# Designing a minibinder against a DNA alkylation repair protein

A phenylalanine at the end of a helix marks this site on a DNA alkylation repair protein from Coriobacteriales. Leucines and positively charged side chains share its helix, offering our 89-residue minibinder both greasy and polar surface.

Target sequence: MNEEKDPNRTIDKLERLLPFVDSWAVSDSPAPKSFRKLSPERLKELSRKYMASWHEYTKRFGIFLLMHYPLPDHFRPGHLVWTKDADDGRYYVEMMVGWYVAEALVTQEQAALPFTEKKELPQKTKRIAIQKALDSRRISAAMKKHLRHIRTEL

Starting binder: SEEFVIALEKEVANMDDNDWLVGLLKKGIKDYHDTKEEIKDVKRRIRRLKRSGGDPEELKRLEEELKRLEIQRKRIVVLLKQVVKVRKE

Predicted structure:
């Protein structure tokens, strides 16, 4: 139970390692289990800090934290704006933004839908989000029909 | 180096699967082996192309890909060494 008991030690170690992680790390790594001991406010701080990074994987990880327990239970519409602002067109960042928007289409439809309909997101990111949502069994047939229409407009 | 990764892989088999850093080690080791296989495949394709007198532009593309893969393999080893160092602290 050594490394997982103190989240501050975990944060320090993570931040020392993130610069060494690059594009070859395409599969999702789970967040450290000790992050479950962090308050939602502390996790939001880390998410914002990492999304501000120049480093592609670090930005991706910052966006990933918004999907990590318990932050989905503490969703605010501004979280979608954070990911929009972080989206700099790099592949692993776009993919994670798209996945987050798709998940939000399932769980926070009212807040997320405008991000697929307006010019809020880059076109590639919208395509990713829509396709991920269309693959979901949790999205209604009516919403899928609407998303397919939006996709034809991109 | 290869010897480092082989030794690490044996050690990781005995490590706690609940440790986040162990998960990262396992992922890095897999990526190292996958990259090695890709390097072997690219080297094979280069040899075939040279033997057949193939397209110089394709040869150039393959040699650039090989260089990129060799850099990637080295970066994976650097990451693995950093994870080991951080885990001991």
């Amino acid at each position: 139970m050594n490394e997982e008991k103190d989240p501050n030690r975990t944060i320090d170690k993570l931040e020392r390692l993130l610069p060494f992680v690059d594009s070859w790390a395409v599969s999702d790594s789970p967040a450290p289990k000790s992050f479950r001991k962090l308050s939602p406010e502390r996790l939001k701080e880390l998410s914002r800090k990492y999304m501000a990074s120049w480093h592609e994987y670090t930005k991706r990880f910052g966006i990933f934290l918004l999907m990590h327990y318990p932050l989905p239970d503490h969703f605010r519409p501004g979280h979608l704006v954070w990911t929009k602002d972080a989206d700099d067109g790099r592949y692993y960042v776009e993919m994670m933004v798209g996945w987050y928007v798709a998940e939000a289409l399932v769980t926070q439809e009212q807040a997320a839908l405008p991000f697929t309909e307006k010019k809020e997101l880059p076109q590639k990111t919208k395509r990713i989000a829509i396709q991920k949502a269309l693959d979901s069994r949790r999205i209604s047939a009516a919403m899928k029909k609407h998303l397919r229409h939006i996709r034809t407009e991109l | 180096s290869e010897e480092f990764v082989i030794a690490l892989e044996k050690e990781v088999a005995n490590m706690d699967d609940n440790d986040w850093l162990v998960g990262l080690l396992k992922k890095g080791i897999k990526d190292y082996h996958d990259t090695k296989e890709e390097i072997k495949d690219v080297k094979r394709r280069i040899r075939r192309l040279k033997r057949s007198g193939g397209d110089p532009e394709e040869l150039k593309r393959l040699e650039e890909e090989l260089k990129r893969l060799e850099i990637q393999r080295k970066r994976i080893v650097v990451l693995l060494k950093q994870v080991v160092k951080v885990r001991k602290e």

All structures and changes in binding here come from computation rather than measurement.

Initially, binder V78, L79 and Q82 gather around that phenylalanine, target F20. Further along binder helix 3, V83 and V86 meet target L17, and the binder's terminal E89 pairs with target R16. On binder helix 2, W20 rests against target L14 and P32. Each step mutates the best design so far.

## Around target F20 and A25

Step 1 is K27T+Q82F. Binder K27 lies against target A25, and binder Q82 against target F20. The variant is predicted to be a weaker binder than the start. Binder F82 reaches target L17 and F20, but T27 only grazes target A25. Although binder N18 and W20 gain contacts, V78 and V83 lose theirs, so the new ring may displace existing packing.

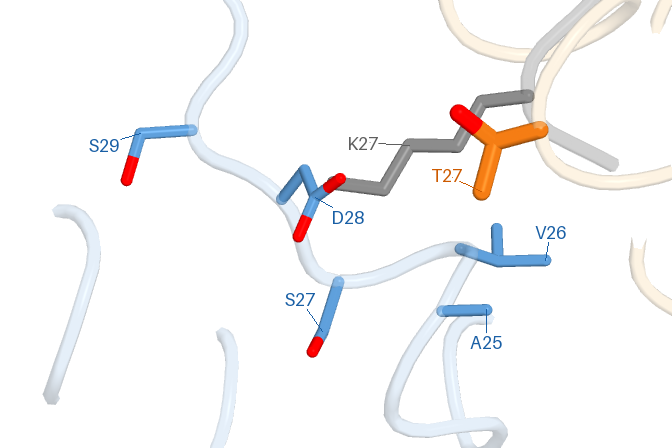
K27T beside target A25 to S29, with the old side chain gray, the new one orange and target residues blue. Throughout, dashed lines are the polar contacts of just the one model drawn; a bond that most other predictions lack is treated as absent in the text.

Step 2 makes G28L+L79M. Binder G28 has no lasting target contact, while L79 leans on target F20. In the prediction, the pair seems to hurt binding. Binder L28 finds no partner, and M79 adds target L17, but binder V78 again loses target F20. Crowding near that ring is plausible, though either mutation could be responsible.

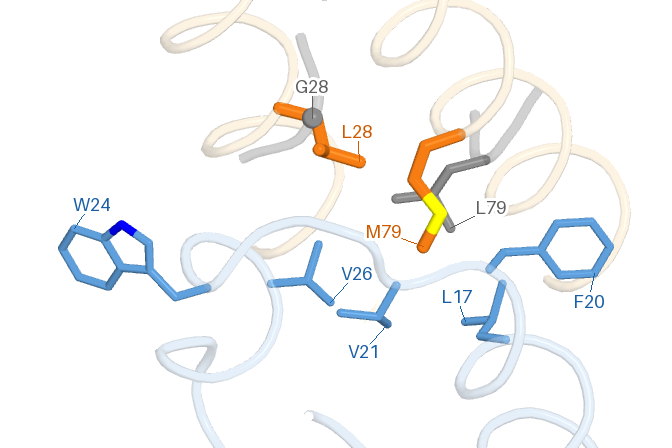
L79M and G28L, with target L17, F20, V21, W24 and V26.

Step 3, K27R+Q82Y, revisits the binder residues touching target A25 and F20. Predicted binding falls far behind that of the start. No reliable bound arrangement emerges, so there are no contacts to explain the loss.

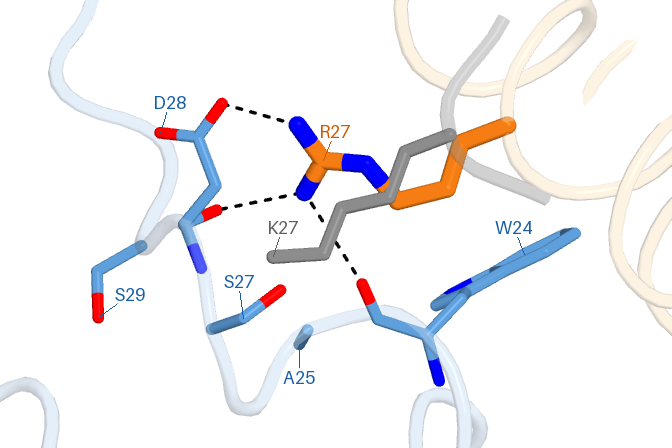
K27R near target W24, A25 and D28.

## Along binder helix 3

Step 4, Q72M, replaces a binder glutamine that brushes target W24. The variant shows essentially unchanged computed binding and is not kept. Binder M72 makes no persistent target contact, suggesting that this position is peripheral.

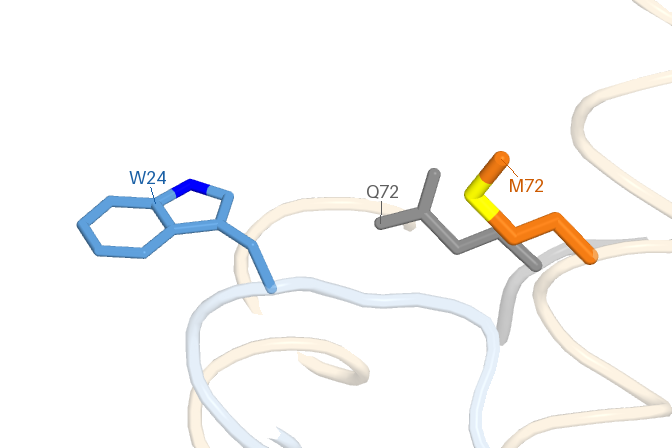
Q72M beside target W24.

Step 5 is V86F+E89D. Binder V86 sits against target K13 and L17; binder E89 makes a backbone hydrogen bond to target R9 and a salt bridge with R16. The binder is expected to bind much less tightly, and it cannot be placed with confidence. The ring may be too bulky, or the shorter acid may lack reach.

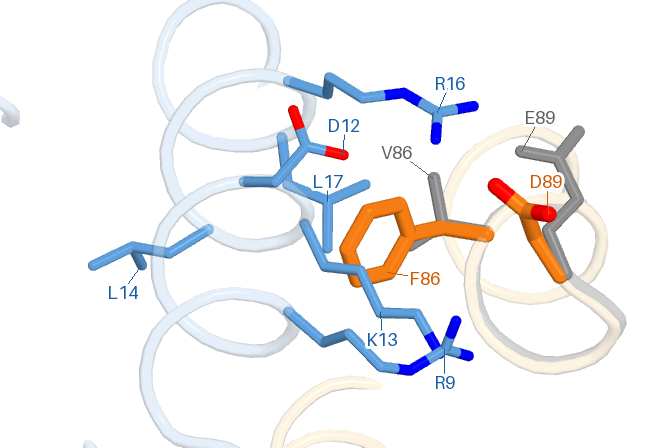
V86F+E89D laid onto the earlier design's pose, near target R9, K13, R16 and L17.

## Binder helix 2 and the target's D22 loop

Step 6, L21A, trims a binder leucine that only skims target K13 and L17. The prediction is unfavorable. Binder A21 has no steady contact, W20 gains target K13, and binder E89 loses its hydrogen bond to target R9. The leucine may help position its neighbors despite touching little itself.

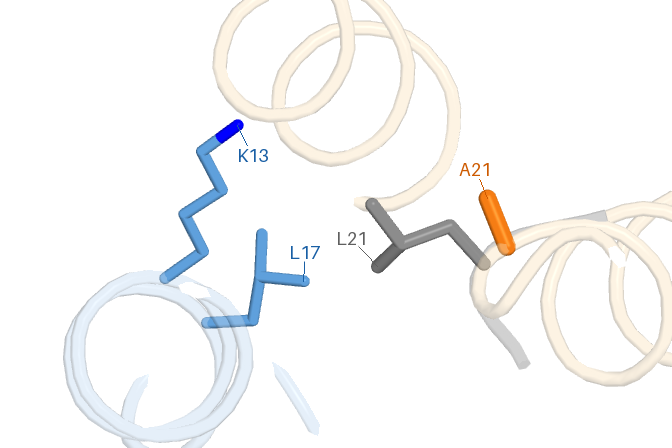
L21A with target K13 and L17.

Step 7 combines L24Q+K27E. Binder L24 lightly touches target L17 and S29, and binder K27 rests on target A25. This variant is modelled as a weaker binder than the start. Binder Q24 grazes target W24 and S29, while binder E27 settles against target W24. Lost hydrophobicity and reversed charge are both possible causes.

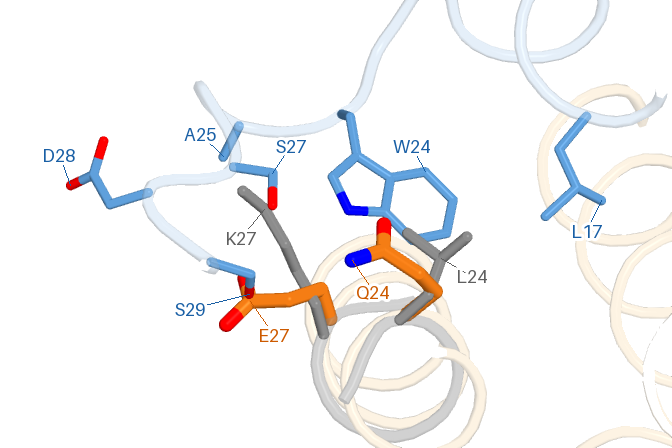
K27E and L24Q among target L17, W24, A25, D28 and S29.

Step 8, R75Y, changes a helix 3 arginine that just reaches target D22. By computation, it seems to hurt binding badly. Binder Y75 brushes target F20, D22 and S23, and binder K27 gains a hydrogen bond to the backbone of target A25. These contacts do not explain so large a loss, though the arginine may supply longer-range attraction to the aspartate.

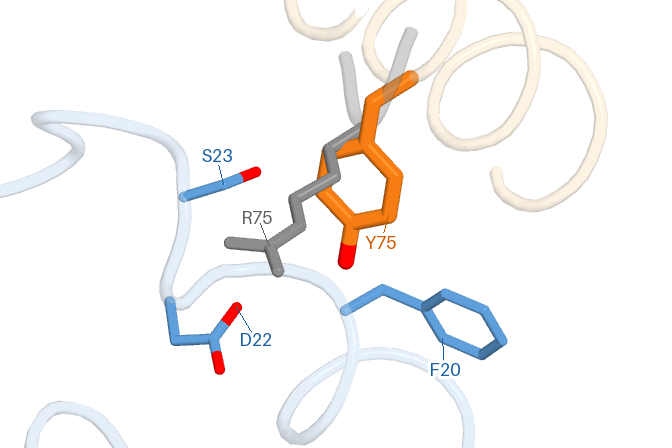
R75Y near target F20, D22 and S23.

## Around target K13, R16 and L17

Step 9 tests L24Q alone, replacing the binder leucine at the edge of target L17 and S29. Predicted binding trails that of the start, which remains the best design so far. Binder Q24 skims target V26 and S29 and no longer touches L17. A polar amide probably suits this greasy neighborhood poorly.

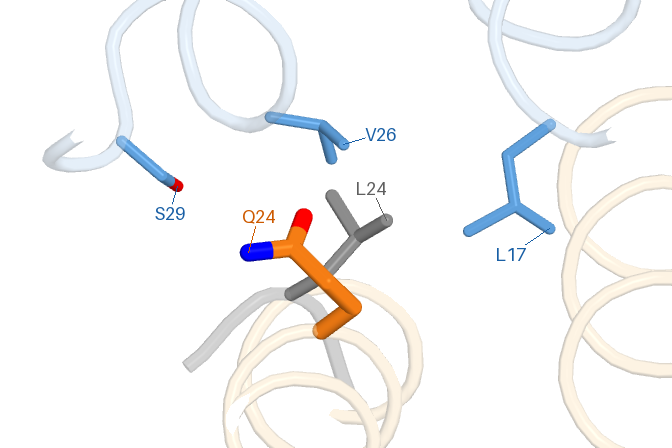
L24Q with target L17, V26 and S29.

Step 10 is L24M+V86E. Binder L24 grazes target L17 and S29, while binder V86 lies on target K13 and L17. The variant shows greatly improved predicted binding, and both mutations are carried forward. Binder M24 now nestles against target L17 and P30. Binder E86 keeps the valine's partners, adding a backbone hydrogen bond to target K13 and both packing and a salt bridge with R16. Binder W20 also spreads onto target K13, P30 and A31.

Methionine is flexible and nonpolar, while glutamate can lay its carbon stem on a surface and present its charge beyond it. Both plausibly help, but this step cannot divide the credit.

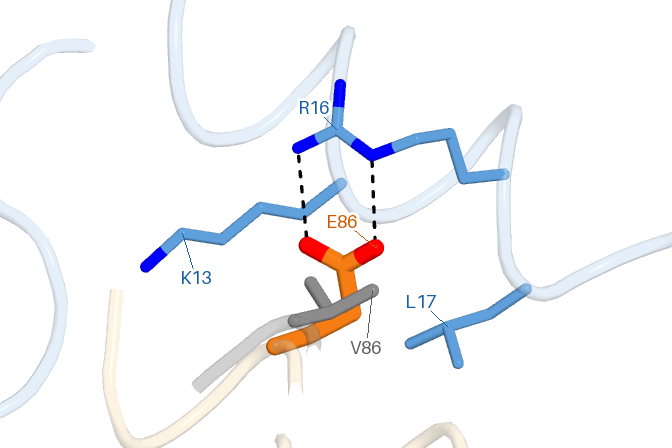
V86E with target K13, R16 and L17.

Step 11 applies R75H+E86K to this new design. Binder R75 lies at the fringe of target D22, and binder E86 pairs with target R16. Binding is expected to be far less tight, with no dependable placement on the target. Lysine facing target K13 and R16 probably brings repulsion, and losing the binder's arginine may add to the cost.

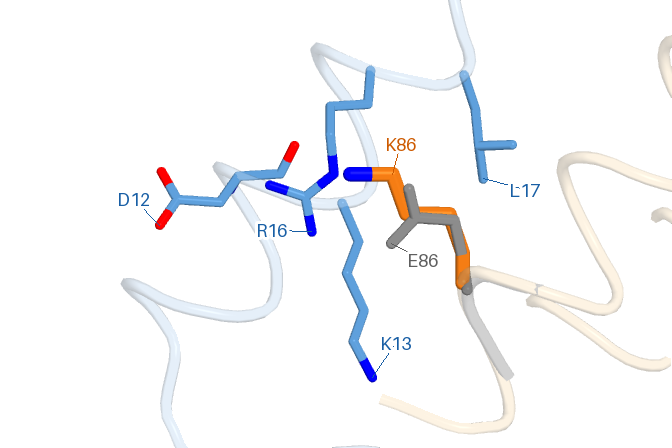
E86K laid onto the earlier design's pose, near target D12, K13, R16 and L17.

Step 12, E86W, changes only the glutamate contacting target K13, R16 and L17. The computed effect is strongly unfavorable, and no trustworthy complex results. Tryptophan cannot form the salt bridge. Since uncharged valine does allow a bound model, bulk is probably a problem too.

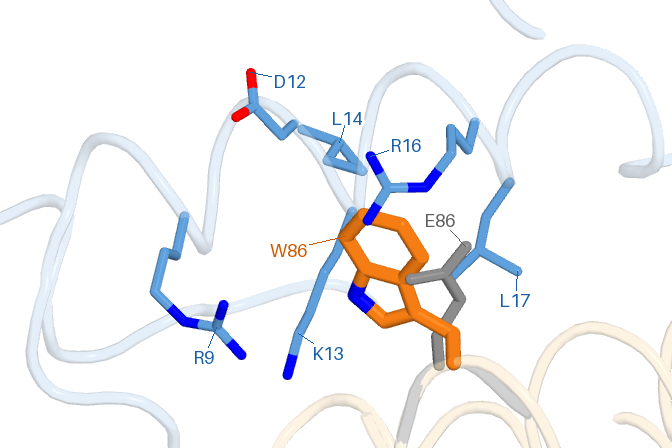
E86W laid onto the earlier design's pose, near target K13, L14, R16 and L17.

## Beside target V26

Step 13 is K27F+L79W. In the best design so far, both binder residues touch target V26, and L79 also meets target F20. The variant is predicted to be a much weaker binder. Binder W79 contacts target L17, F20 and V21, but binder F27 merely brushes target A25 and S29. Meanwhile, binder W20 loses target L17, P30 and A31, suggesting that the added rings lever helix 2 out of position.

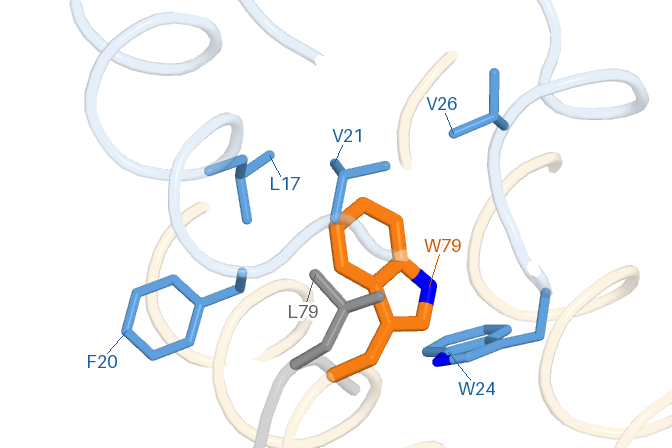
L79W among target L17, F20, V21, W24 and V26.

## The target's N-terminal loop and first helix

Step 14, D19Y, replaces a binder loop aspartate lying against target E3. It seems to help predicted binding and is carried forward. Binder Y19 stretches along target N2, E3 and E4 and hydrogen-bonds to E4, as binder W20 now does too. The likely benefit is that an acid leaves an acidic neighborhood, replaced by a broad ring able to donate a hydrogen bond.

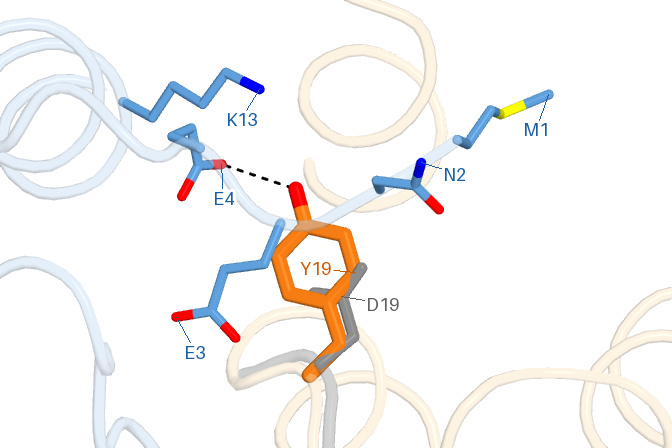
D19Y beside target M1, N2, E3, E4 and K13.

Step 15 is E86D+E89K. Both binder glutamates form salt bridges with target R16, and they make backbone hydrogen bonds to target K13 and R9, respectively. Predicted binding falls far short of the best design so far, and the binder's position becomes uncertain. Shortening one acid and reversing the other's charge probably undoes the pairing with target R16, though neither mutation is tested alone.

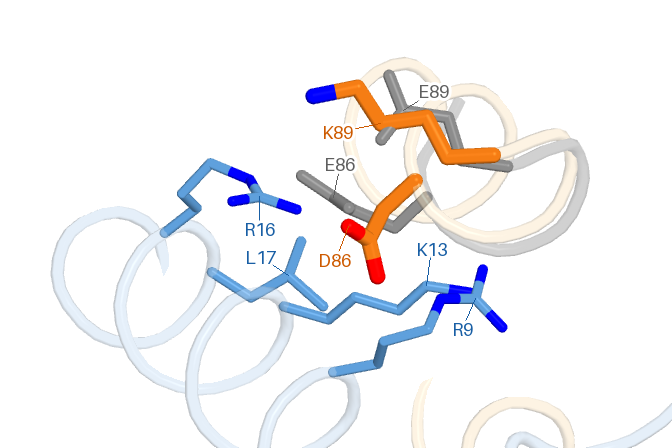
E86D+E89K laid onto the earlier design's pose, near target R9, K13, R16 and L17.

## The whole interface

The best design overall is the start plus D19Y+L24M+V86E. Its predicted binding is far better than the start's, and its interface is modelled with confidence.

Final binder: SEEFVIALEKEVANMDDNYWLVGMLKKGIKDYHDTKEEIKDVKRRIRRLKRSGGDPEELKRLEEELKRLEIQRKRIVVLLKQVVKERKE

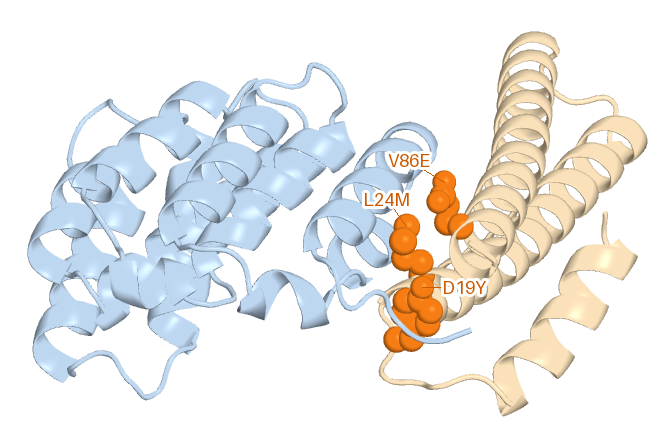
The final complex, with the target pale blue, the binder pale orange and the side chains of D19Y, L24M and V86E as orange spheres.

The predictions favor a hydrophobic center with matched polar edges. Binder W20 covers the surface around target L14, L17, P30 and P32, with a flexible nonpolar side chain nearby at binder position 24. Binder V78, L79 and Q82 surround target F20, and binder V83 meets target L17. At one edge, the favored design has glutamates at binder positions 86 and 89 facing target R16. At another, it has tyrosine at position 19 against the target's acidic loop.

The predictions also favor keeping binder L21 and R75, and avoiding glutamine at 24 or a bulky ring at 86. More tentatively, because these mutations come in pairs, they argue against replacing binder K27, enlarging positions 79 and 82, or shortening or reversing the charge of the acids at 86 and 89.